# Shaping a nanobody against a TNT domain-containing protein

The starting design is a 123-residue nanobody that rests its CDR2 and CDR3 loops against a largely strand-built surface. Its target is a TNT domain-containing protein from Arsukibacterium sp. MJ3, possibly just one domain of it. Every structure and binding effect here is a model's prediction, not an experimental finding.

Target sequence: MKLGKQTSKRLTRKVDDVVWPPNRGFDGDSVPASLIPGAKIDRFGSPHGTFVSPDGTPFSARSLPASSANKPLNTYVVVKPIQVEAGNAAPWFNQPGGGIQFELPKTVQELVDSGHLK

Starting nanobody: QVQLVESGGGLVQAGGSLRLSCAASGFTISTYNMGWYRQAPGKEREFVAAINSGAIITYYADSVKGRFTISRDNAKNTVYLQMNSLKPEDTAVYYCAVLRRSRKVFDLLAAYWGQGTQVTVSS

Predicted structure:
Amino acid sequence: MKLGKQTSKRLTRKVDDVVWPPNRGFDGDSVPASLIPGAKIDRFGSPHGTFVSPDGTPFSARSLPASSANKPLNTYVVVKPIQVEAGNAAPWFNQPGGGIQFELPKTVQELVDSGHLK
Amino acid sequence: QVQLVESGGGLVQAGGSLRLSCAASGFTISTYNMGWYRQAPGKEREFVAAINSGAIITYYADSVKGRFTISRDNAKNTVYLQMNSLKPEDTAVYYCAVLRRSRKVFDLLAAYWGQGTQVTVSS
């Protein structure tokens, strides 16, 4: 019987990869914009990513993998203007999306280190 | 009774600065995206700058980036445009606008316009 080999291949393929949304997760067009000093933004998990949302954006509007809900929600304040790509999160990971997302020019940590976020 | 009243226009030398104000009445601006547009003689009205309702992001036309700054003061129900390093090609009537509501981050179509204020930049 070939059942064990086929099961092993399918399991490996599904475990190895997350299927990420196209267009860096944007639903349609994004626009170049500037984050204003004093603005509050947040992100689930690590400061080593480049995507953030307006503070308090509902989890389901972010179109993140469900496991991200278990990560800390970290909030940052814009100190100096930051050039970003702004748009709406496309539906993905069985989430409706539609929340505003910003793609930063650098990781959150790098922007904290440069004094642009705190 | 919705009204947008622009002020602060005038004649200025190239390289100079002006600050435009847009006072809103008959509604509160706090839940609206707001913008500035301009129209030079013989040309179509063009987008200048926008600021979202939450004052989180701004967006600028390429021709004004780095020289113009849009801001808002919701307590005063007022929008501002700080114009620095003015050039003769910035000469136009400047209009404050309430931007249309949209599911998108910015819809740059205006839903309502003010009467405009003249800015003239001499060389």

Residues are numbered sequentially along each chain, not by an antibody scheme. In CDR2, the binder's I56 and T58 form backbone-to-backbone hydrogen bonds with the target's I36 and S34, respectively. The binder's I51 and T58 lean on I36, and Y59 on P32. I56 meets the target's A39, P54 and F102, while I57 covers A33, S34, L35 and F102.

In CDR3, the backbone of R103 hydrogen-bonds to the target's N88, and V105 sits against the target's A86, G87 and I100.

Each candidate is made from the incumbent, the best design so far, and compared with it. Mutations are always in the binder.

## CDR2 and its CDR3 neighbours

Does I51->Y/A55->P tend to improve or spoil binding? It is predicted to spoil it. In the incumbent, I51 touches the target's I36, and A55 only grazes I36 and A39. The candidate cannot be placed reliably, so its contacts are unknown. A bulky ring or a backbone-restricting proline could each disturb the loop.

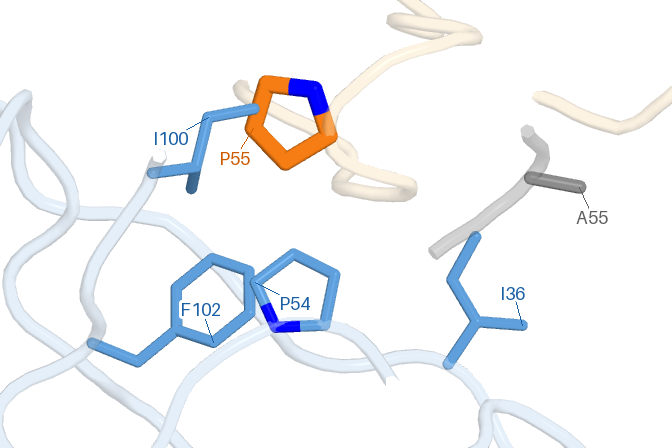
A55->P, with the candidate laid onto the earlier pose, near the target's I36, P54, I100 and F102; close-ups show the old side chain in gray, the new in orange and target residues in blue. The close-ups each come from a single predicted structure, whose polar contacts are dashed; the text goes by what most predictions agree on, which may be fewer bonds.

Would I56->V/K104->S make the binder better? Probably not; its predicted binding is far worse, with no dependable pose. Valine shortens the side chain that reaches the target's A39, P54 and F102, while serine replaces a lysine that merely brushes N88. Lost nonpolar contact is a plausible cause, though neither mutation is tested alone.

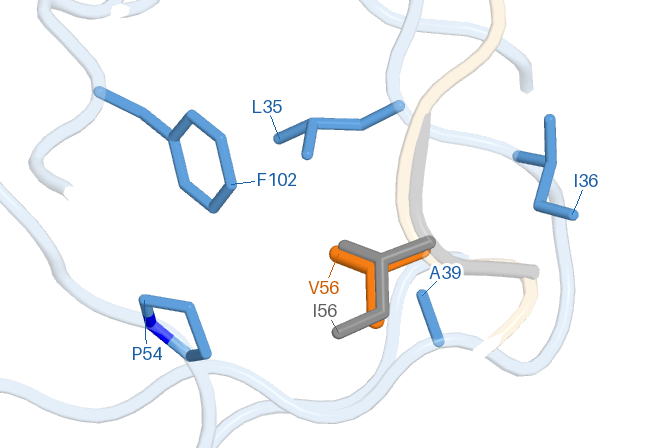
I56->V beside the target's L35, I36, A39, P54 and F102.

What is the binding outcome of Y59->H/V105->T? A large predicted reduction, and the model cannot settle on a complex. Y59 lies against the target's P32, and V105 against A86, G87 and I100. Both replacements are more polar, which may suit these nonpolar neighbours poorly, but their shares cannot be separated.

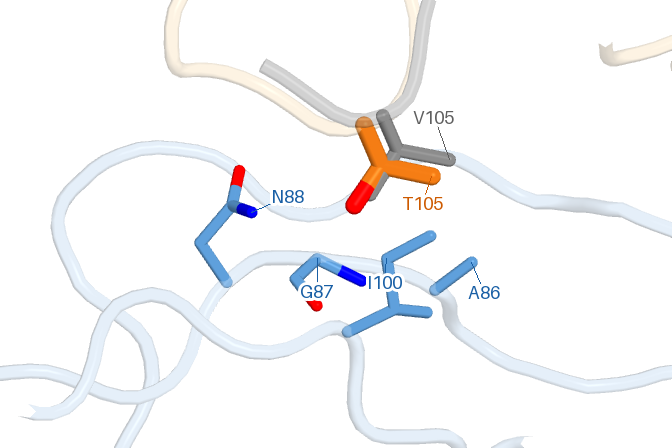
V105->T beside the target's A86, G87, N88 and I100.

Does I56->A help or hurt? It is predicted to hurt badly, leaving the pose uncertain. Alanine can still offer its backbone to the target's I36, but has little with which to reach A39, P54 and F102. This lone mutation suggests that the side chain matters as well as the backbone.

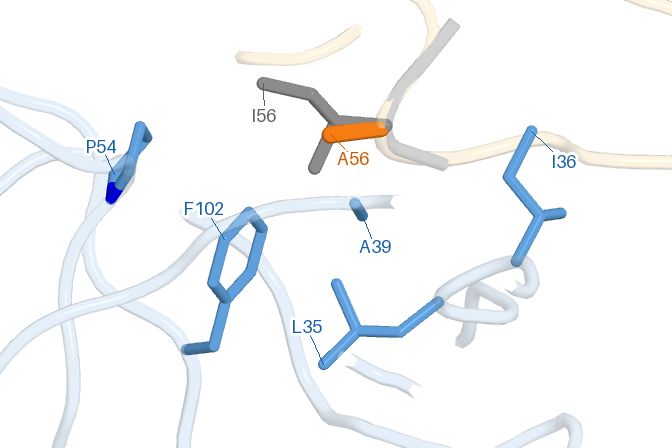
I56->A amid the target's L35, I36, A39, P54 and F102.

Would I56->W/V105->T improve matters? Probably not; the computed result is far worse, again without a trustworthy pose. Tryptophan may be too large for the space by the target's A39 and F102. Threonine also brings a hydroxyl next to I100, however, so crowding is only one possible explanation.

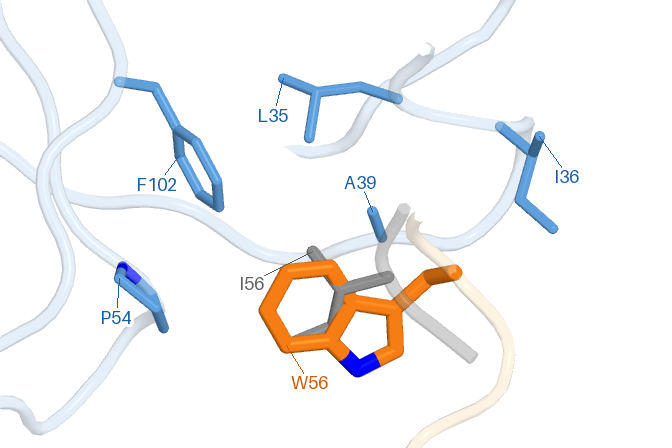
I56->W with the target's L35, I36, A39, P54 and F102.

## Around the target's D27, V31 and A33

What does K104->R/F106->S do to binding? The model predicts an improvement. Where lysine only skimmed the target's N88, arginine rests against it, forms a salt bridge with D27 and hydrogen-bonds to the D27 backbone. Its broad, positively charged tip suits both roles.

S106 touches the target's V31, whereas F106 had no lasting contact, and the binder's Y59 shifts from P32 to V31 and A33. The credit belongs to the pair, and both mutations enter the incumbent.

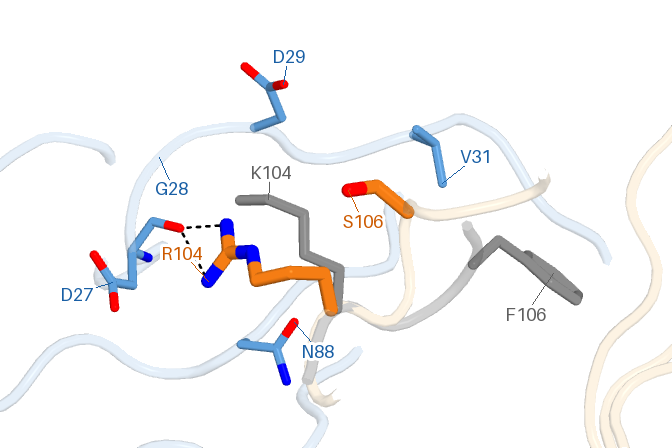
K104->R/F106->S near the target's D27, G28, D29, V31 and N88.

Does Y59->I tend to strengthen or weaken binding? It is predicted to strengthen it greatly. Isoleucine meets the same target residues as tyrosine, V31 and A33, and the binder's S106 loses touch with V31. The contacts alone do not explain the gain, though a compact aliphatic group may fit these small nonpolar residues better. I59 is carried forward.

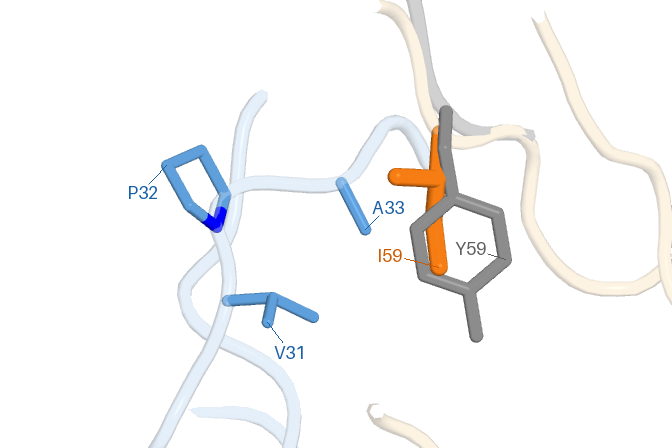
Y59->I beside the target's V31, P32 and A33.

Would I57->Y make a better binder? Probably, yes, according to the model. Tyrosine keeps the contacts with the target's A33 and F102 and gives up S34 and L35. Its ring may make a better partner for F102, so fit could matter more than the number of neighbours. Y57 joins the incumbent.

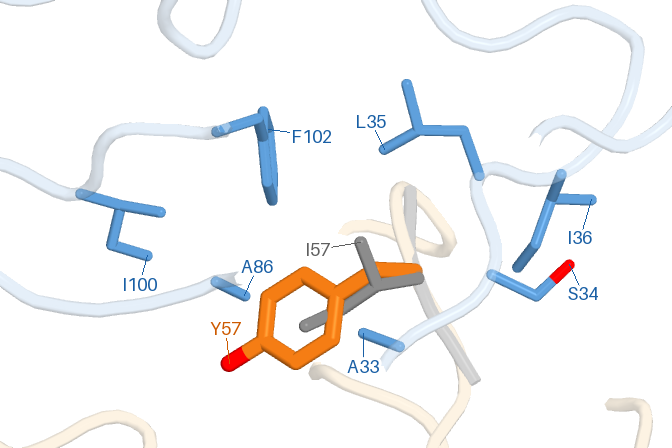
I57->Y among the target's A33, S34, L35, I36, A86, I100 and F102.

## Along the target's A86, I100 and F102

What is the outcome of V105->F? A large drop in predicted binding. Phenylalanine retains the target's A86, G87 and I100 and also presses against V31 and N88. However, the hydrogen bond that the V105 backbone makes to N88 in the incumbent disappears. The larger ring probably pushes the loop out of position.

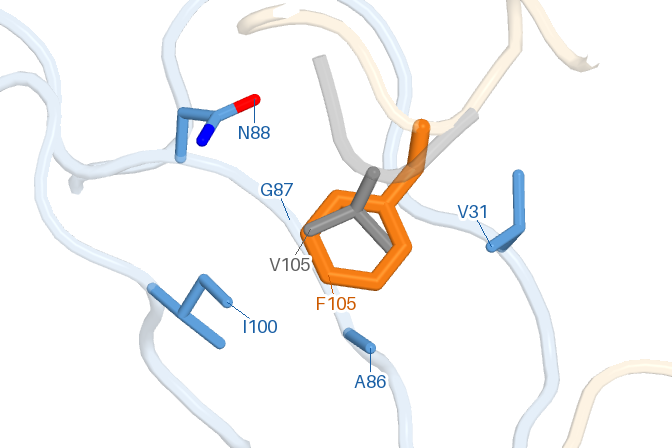
V105->F against the target's V31, A86, G87, N88 and I100.

Does Y57->M/T58->S improve or spoil binding? It seems to do neither in the model, so the incumbent stays. Methionine preserves contact with the target's A33 and F102 and adds I100, perhaps standing in for the ring as a long nonpolar chain. Serine keeps the backbone pairing with S34 and the contact with I36, but loses a further hydrogen bond to the S34 backbone.

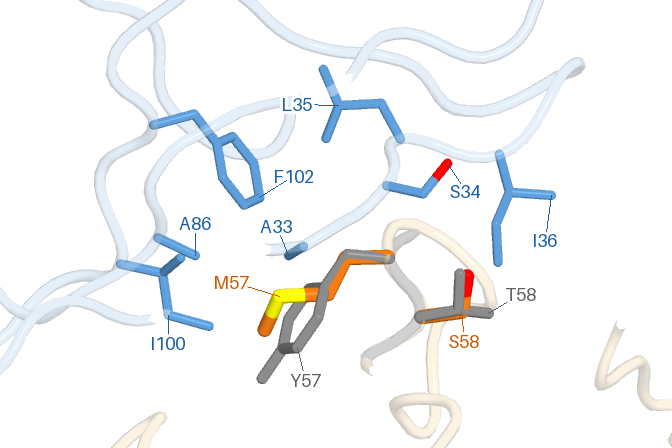
Y57->M/T58->S by the target's A33, S34, L35, I36, A86, I100 and F102.

Would I51->N/Y57->V be a step up? Probably not; predicted binding falls sharply. Polar asparagine hardly reaches the target's I36, which isoleucine rested against. Valine touches A33, S34, L35 and F102, as the earlier, less favored I57 did. Both changes may weaken the nonpolar fit, and neither is isolated.

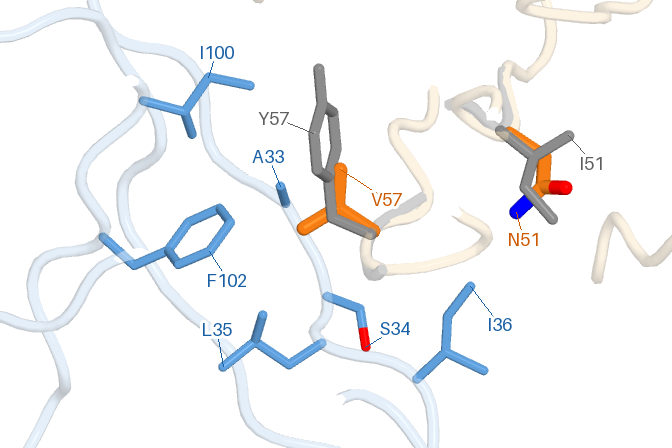
I51->N/Y57->V near the target's A33, S34, L35, I36, I100 and F102.

## The rim and the CDR2 strand

What follows from R103->Y? No meaningful shift in predicted binding, and R103 stays. Both residues hydrogen-bond to the target's N88 through their backbone, which probably explains why the side chain makes so little difference.

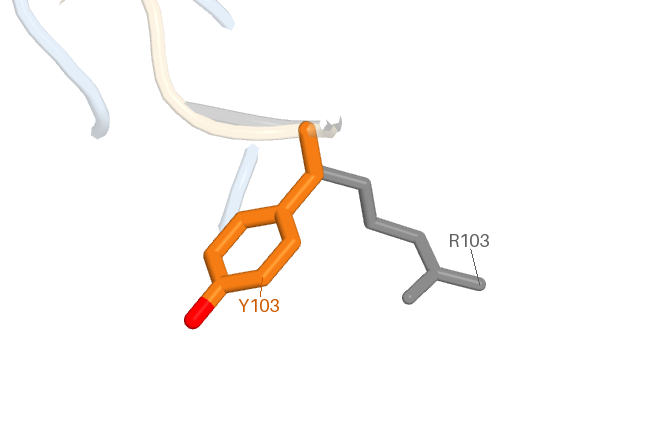
R103->Y, with no target residue close enough to be drawn.

Does N52->D/I56->L help or harm binding? The prediction shows neither, and the pair is not adopted. Position 52 has no persistent target contact in either form. Leucine keeps the backbone bond to the target's I36 and the contact with A39, while trading F102 for P54. Matching isoleucine's size and nonpolar character appears to be enough.

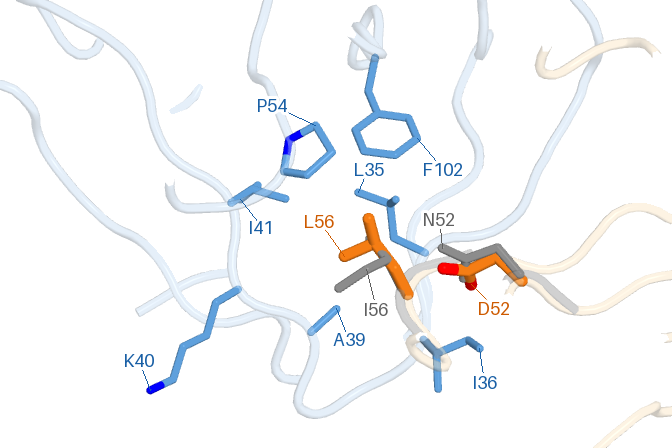
N52->D/I56->L near the target's L35, I36, A39, K40, I41, P54 and F102.

Would Y57->Q make the binder better? Probably not; it looks far worse in the model, which finds no reliable placement. Tyrosine lies against the target's A33 and F102. Glutamine is about as long as methionine but ends in a polar amide, so this patch probably needs nonpolar surface as well as reach.

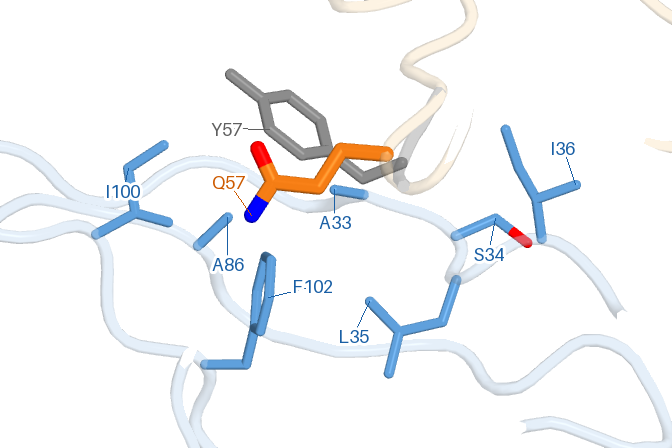
Y57->Q, with the candidate laid onto the earlier pose, among the target's A33, S34, L35, I36, A86, I100 and F102.

What is the binding outcome of T58->Y/R104->Y? No real predicted change, so the incumbent remains. Y104 loses arginine's salt bridge and hydrogen bond with the target's D27, only grazing D27 and N88. Y58 keeps the backbone pairing with S34 and lies against S34 and I36, but drops threonine's additional hydrogen bond.

Elsewhere, the binder's Y60 gains contact with the target's P32 and A33 and a hydrogen bond to Q83, while Y57 and I59 leave A33. These gains and losses may cancel out.

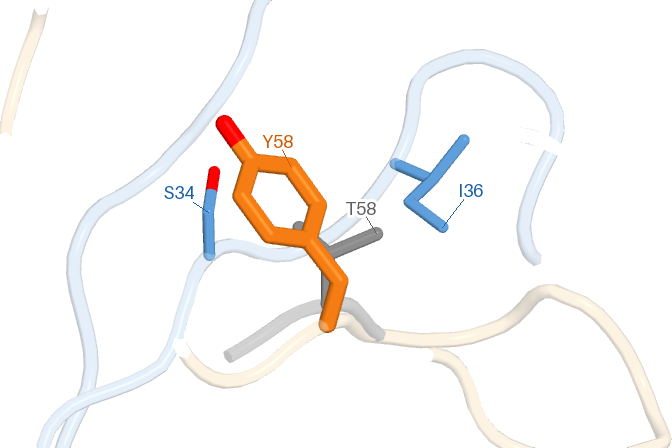
T58->Y beside the target's S34 and I36.

## What this target wants

The best design carries I57->Y/Y59->I/K104->R/F106->S. It is predicted to bind far better than the start, with a confidently modelled interface.

Final nanobody: QVQLVESGGGLVQAGGSLRLSCAASGFTISTYNMGWYRQAPGKEREFVAAINSGAIYTIYADSVKGRFTISRDNAKNTVYLQMNSLKPEDTAVYYCAVLRRSRRVSDLLAAYWGQGTQVTVSS

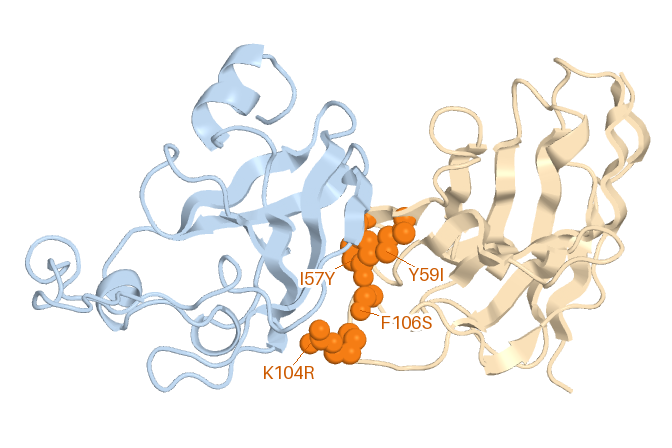
The whole final complex, with the target in pale blue, the binder in pale orange and side chains that differ from the start as orange spheres.

The predictions favor a CDR2 whose backbone at 56 and 58 pairs with the target's I36 and S34, flanked by nonpolar side chains. Position 56 suits a medium aliphatic residue, isoleucine or leucine, facing the target's A39. Position 57 suits tyrosine, or possibly methionine, against A33 and F102. Isoleucine is favored at 59, over V31 and A33, and is worth keeping at 51, beside I36.

In CDR3, they favor a compact valine at 105, against the target's A86, G87 and I100, with backbone hydrogen bonds from 103 and 105 to N88. Arginine at 104, reaching D27, is favored together with serine at 106, although the salt bridge may be replaceable. The side chains at 52, 58 and 103 appear more forgiving.

The clearest things to avoid are alanine at 56, glutamine at 57 and phenylalanine at 105, each sharply disfavored alone. Replacing I51, putting valine or tryptophan at 56, or putting threonine at 105 also looks risky, though that evidence comes only from paired mutations. Overall, the predictions reward nonpolar side chains that fit their patch while leaving the backbone hydrogen bonds intact.